An aspartate flanked by an isoleucine and a phenylalanine marks this site on the bacterial protein SseB, putting a negative charge on an otherwise greasy stretch of strand. The binder is a 115-residue nanobody, numbered sequentially along its chain rather than by an antibody scheme. All structures and binding outcomes here are computed, not measured.

Target: MADILPVQEVMIEQGSALLLSVPENKPDAVLDALTGVFKQHKPVRRAFWVMAAEKNNTVPDEPVLLIVLELNEEQEVDTVIRQAAEAAMEHLADGEHIDFCLLNPDENDGLTHFLTQHTQAFYQRRLGGWLRNAIPVTEA

Starting nanobody: EVQLVESGGGLVQAGESLRLSCAASGSRYFMRESGWYRQPPGKQREGVAAIIYYPDEEYAESVKGRFAISKANAKNTVYLQMNSLRPEDTAVYYCKVRRFGRDYWGQGTQVTVSS

Each round mutates the best binder so far, which I'll call the template.

## Round 1: Y53K

Y53K in CDR2 produces predicted binding equivalent to the template's. Lysine lies against target M89 just as tyrosine does, so that contact apparently needs no ring. The template keeps Y53.

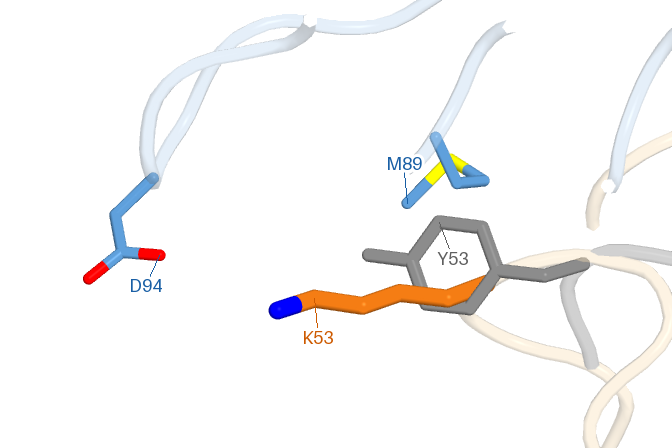
Y53K near target M89 and D94, with the old side chain gray, the new one orange and target residues blue. Only one of the repeated predictions is pictured each time, with dashes for its possible hydrogen bonds; the text follows the consensus of the predictions, so the two can differ.

## Round 2: F100R

Under F100R in CDR3, predicted affinity falls sharply. The binder's phenylalanine rests on target L18, E54 and L66, and its backbone hydrogen-bonds to target D99. The arginine variant can't be placed reliably, so a mismatch between its charge and those leucines is only an inference. It is dropped.

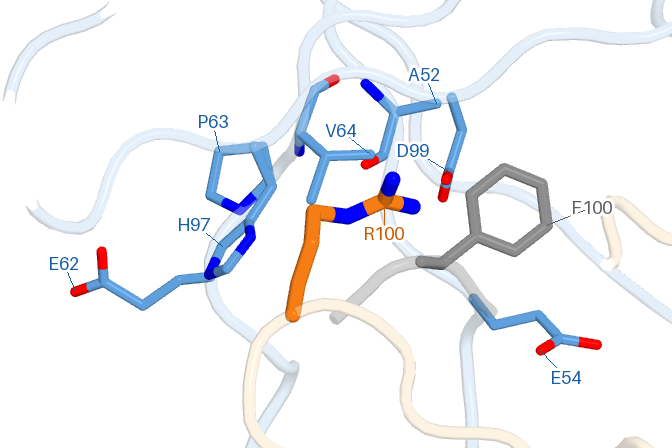
F100R laid onto the earlier pose, near target E54, V64 and D99.

## Round 3: F30W

The F30W variant's affinity is estimated to be lower than the template's. In CDR1, F30 reaches target V77, I81, F100, C101 and L102, whereas tryptophan touches only L66 and C101. Binder R99 also loses its salt bridge to target E13. The larger ring probably doesn't fit, and F30 stays.

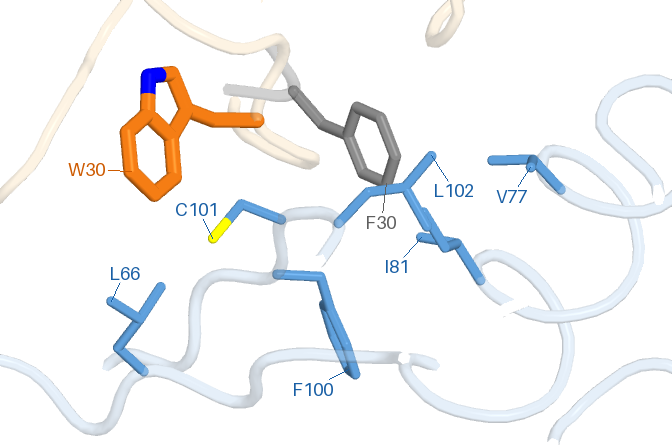
F30W among target L66, V77, I81, F100, C101 and L102.

## Round 4: F100Y

For F100Y, the predicted change in binding is a decrease. Tyrosine keeps the phenylalanine's contacts, though its hydroxyl may sit poorly beside the target's leucines. Elsewhere, binder R28 trades its salt bridge to target D109 for contacts with L102 and L103, and binder R102 loses its bridge to target D61. The template stands.

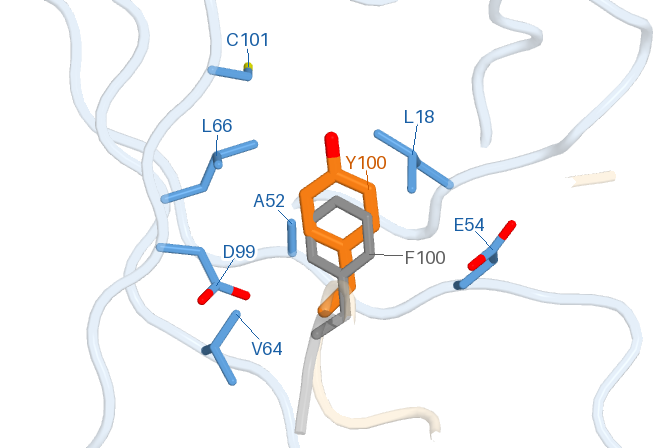
F100Y beside target L18, E54, L66 and D99.

## Round 5: G101R

Let's talk about G101R. It is predicted to help binding. This CDR3 glycine only grazes target V64 and D99, while arginine lies along E62 and V64 and hydrogen-bonds to the E62 backbone. A long, positive side chain plausibly suits this acidic loop. G101R joins the template.

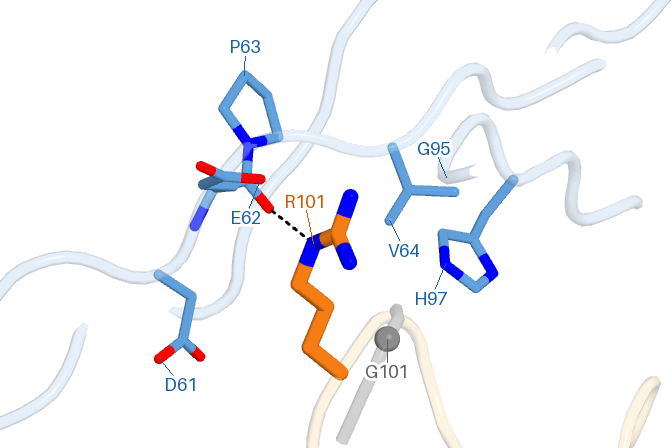
G101R alongside target D61, E62, P63 and V64.

## Round 6: F100L

F100L, compared with the template, produces tighter predicted binding. Leucine gives up target L18 and L66 but keeps A52, A53, E54, V64 and D99, including the backbone hydrogen bond. Binder R101 and Y104 gain packing against target D61 and E54, respectively, so a smaller nonpolar residue may let CDR3 settle better. F100L is carried forward.

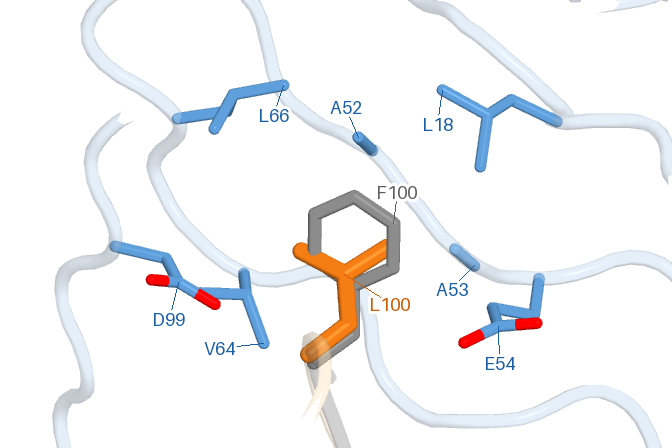
F100L among target L18, A52, E54, V64, L66 and D99.

## Round 7: R98S and R102L

Under R98S plus R102L, modelled affinity moves downward. Binder R98 only brushes target D99, and serine makes no lasting contact. Leucine at 102 still touches target E54 but loses N56 and the salt bridge to D61. That lost charge pair is a reasonable suspect, though the two effects can't be separated. Neither mutation is kept.

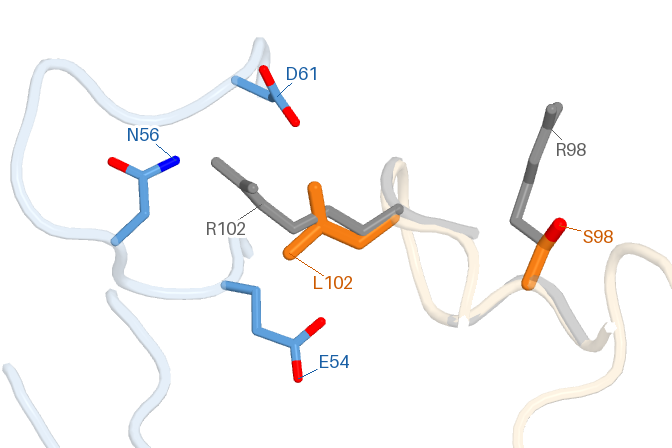
R102L and R98S with target E54, N56 and D61.

## Round 8: F30I and P55V

With F30I and P55V, affinity is estimated to be higher than the template's. By now binder F30 touches only target C101. Isoleucine nestles against target I81, F100 and L102 and makes a backbone-to-backbone hydrogen bond with F100, while binder R28 makes another with L102. This suggests CDR1 pairs with the target strand as in a β-sheet.

In CDR2, valine reaches target R82, where proline had no stable contact in this template. Either mutation could be responsible, and both are adopted.

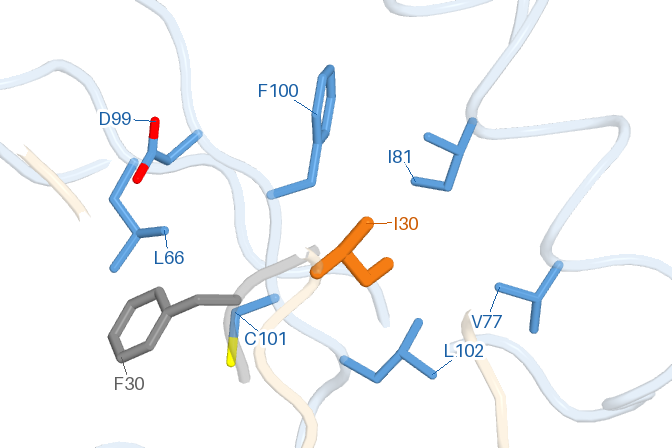
F30I near target I81, F100, C101 and L102.

## Round 9: R28G

The predicted change for R28G is essentially none. Glycine loses the salt bridge to target E74 and the packing against L102, yet preserves the backbone bond to L102. The main chain seems to do the useful work here. R28 remains.

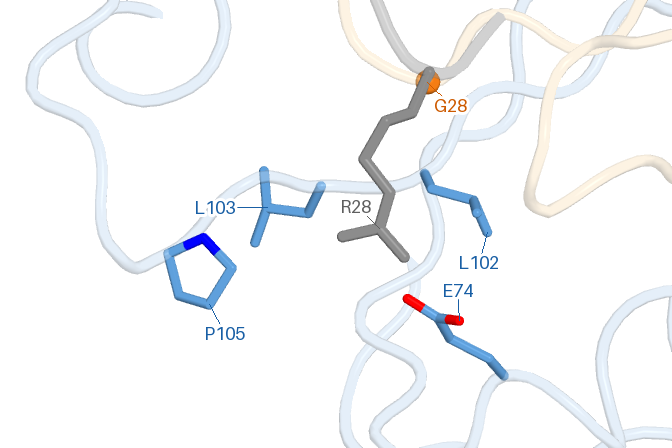
R28G near target E74, L102, L103 and P105.

## Round 10: Y29D

Now take Y29D. It is predicted to hurt binding badly. Tyrosine covers target L66, D99 and C101 and hydrogen-bonds to D99, whereas aspartate merely skims target F100 and C101. The binder shifts, and its R28 loses backbone pairing with target L102. Lost nonpolar packing and repulsion from D99 are both plausible causes. Y29 stays.

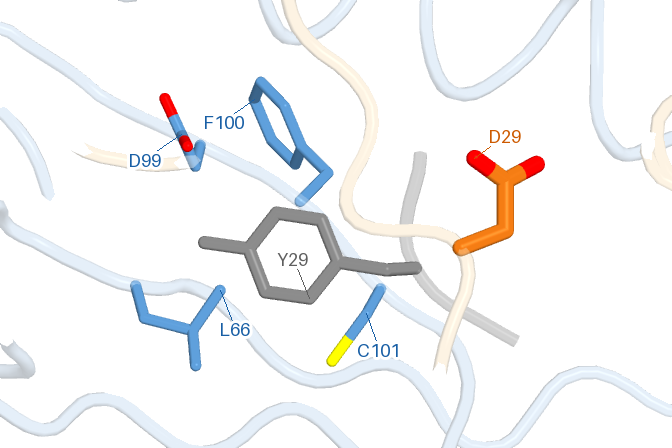
Y29D beside target L66, D99, F100 and C101.

## Round 11: I30V and Y54I

I30V with Y54I produces looser predicted binding than the template. The shorter valine keeps its backbone bond but no longer reaches target L102. Binder Y54 contacts target I81, A85 and F100 and hydrogen-bonds to the I98 backbone, all of which isoleucine exchanges for D78 and R82. Either loss could matter, and the pair is discarded.

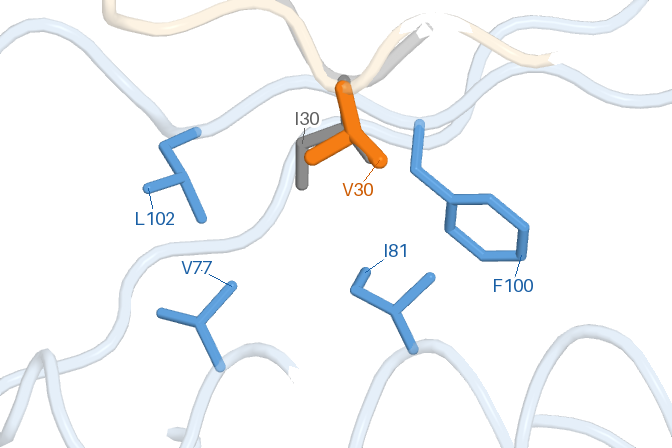
I30V among target V77, I81, F100 and L102.

## Round 12: Y53N

Under Y53N, computed affinity hardly moves. Asparagine keeps target M89 but gives up A85 and I98, including the hydrogen bond to the A85 backbone. Binder Y54 gains a bond to the target F100 backbone, which may compensate. As with lysine, position 53 looks tolerant. The template is unchanged.

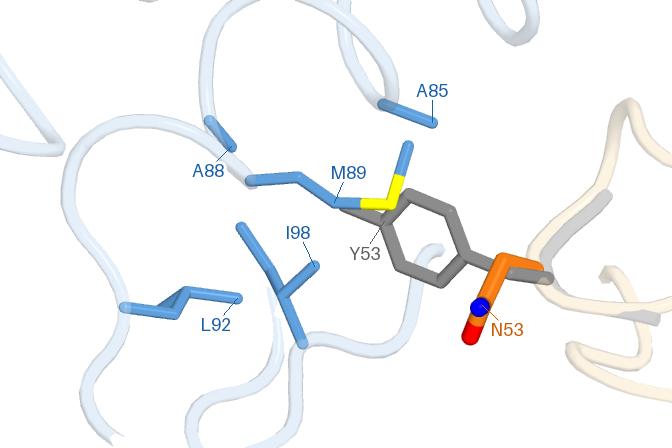
Y53N near target A85, M89 and I98.

## Round 13: Y29F

The Y29F variant's estimated affinity is close to the template's. Phenylalanine loses target D99, hydrogen bond included, but holds L66 and C101 and adds I12. Set beside Y29D, this suggests the ring matters more than the hydroxyl. The template retains tyrosine.

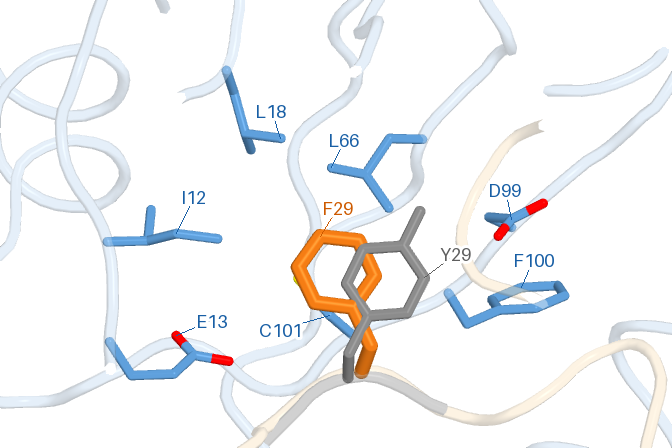
Y29F among target I12, L66, D99 and C101.

## Round 14: S27K

For S27K, the prediction is no real change in binding. Lysine keeps the backbone hydrogen bond to target E13 but loses the one from serine's hydroxyl. It forms no salt bridge with E13, and binder R99 loses its own, so a positive charge near an acid is no automatic gain. S27 stays.

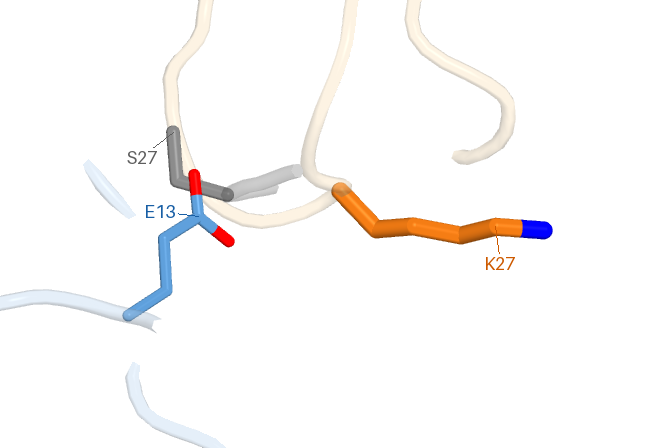
S27K at target E13, with the old binder laid onto the new pose.

## Round 15: L100K

Consider L100K. It is expected to hurt binding. Leucine's packing around target A52, A53 and E54 disappears, along with its backbone bond to D99, leaving lysine in faint contact with D61, E62 and V64. The binder also moves on the target. As with arginine, charge seems unwelcome here despite the acids nearby. L100 is retained.

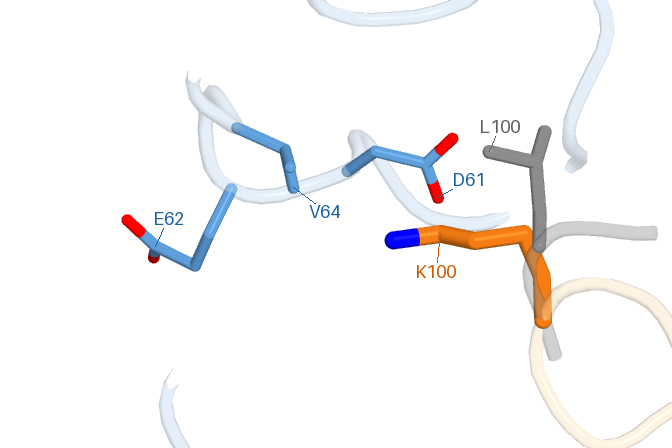
L100K near target D61, E62 and V64, with the old binder laid onto the new pose.

## Round 16: R28N and R101H

Together, R28N and R101H produce about the same predicted binding as the template. Asparagine loses the bridge to target E74 but keeps both packing and backbone pairing with L102. Histidine still touches target V64 and bonds to the E62 backbone, though not to P63. Those surviving contacts may count for more than a full positive charge. Neither mutation is adopted.

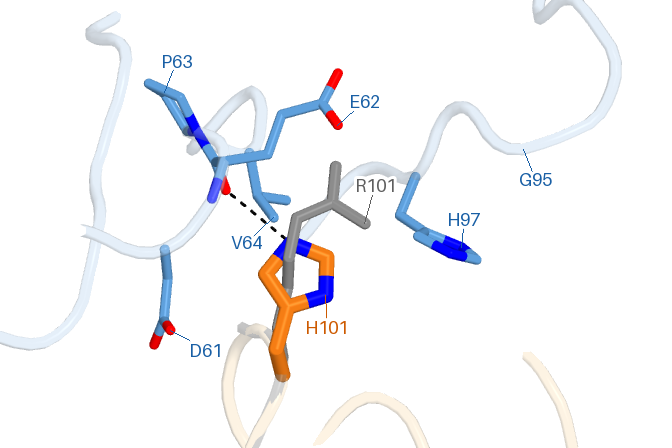
R101H alongside target D61, E62, P63 and V64.

## Round 17: Y54Q and R102P

Under Y54Q and R102P, predicted affinity declines. Glutamine touches only target R82, abandoning I81, A85, F100 and the I98 backbone. Proline keeps target E54 but cannot form the salt bridge to D61. Both losses echo earlier rounds, but neither position is ever mutated alone, so the blame stays shared. The template holds.

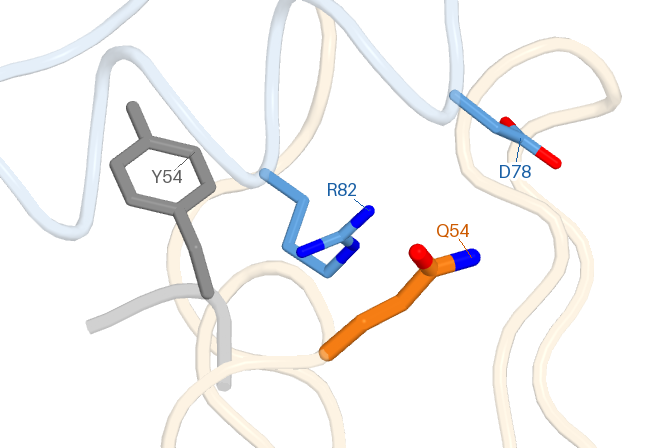
Y54Q near target D78 and R82, with the old binder laid onto the new pose.

## What the predictions favor

The best design overall carries F30I, P55V, F100L and G101R. It is predicted to bind far better than the starting nanobody, and its interface is modelled with confidence.

Final nanobody: EVQLVESGGGLVQAGESLRLSCAASGSRYIMRESGWYRQPPGKQREGVAAIIYYVDEEYAESVKGRFAISKANAKNTVYLQMNSLRPEDTAVYYCKVRRLRRDYWGQGTQVTVSS

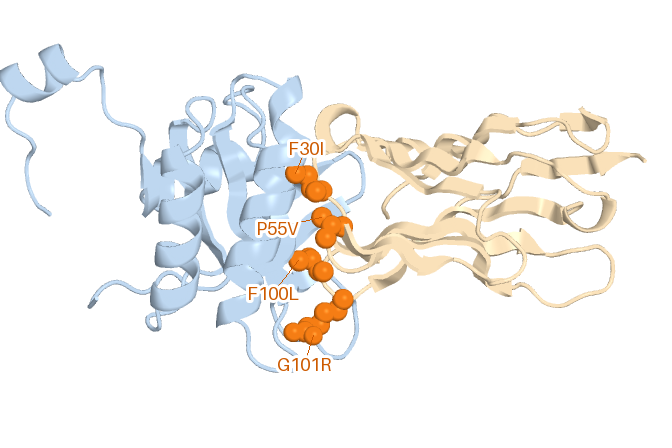
The final complex, with SseB pale blue, the binder pale orange and the mutated side chains as orange spheres.

The predictions favor a CDR1 whose backbone at 28 and 30 pairs with target L102 and F100. Position 29 wants an aromatic ring, either tyrosine or phenylalanine, against target L66 and C101. Isoleucine suits 30, although its gain comes together with valine at 55.

In CDR3, they favor leucine at 100 and a residue at 101, such as arginine or histidine, that reaches target V64 and hydrogen-bonds to the E62 backbone. Binder Y54 and R102 look worth keeping, on the evidence of paired mutations only. Positions 27, 28 and 53 tolerate the replacements tried.

The binder residues to avoid are aspartate at 29, tryptophan at 30, and tyrosine or a positive charge at 100. Acidic as this site is, the models prefer nonpolar packing at those central positions.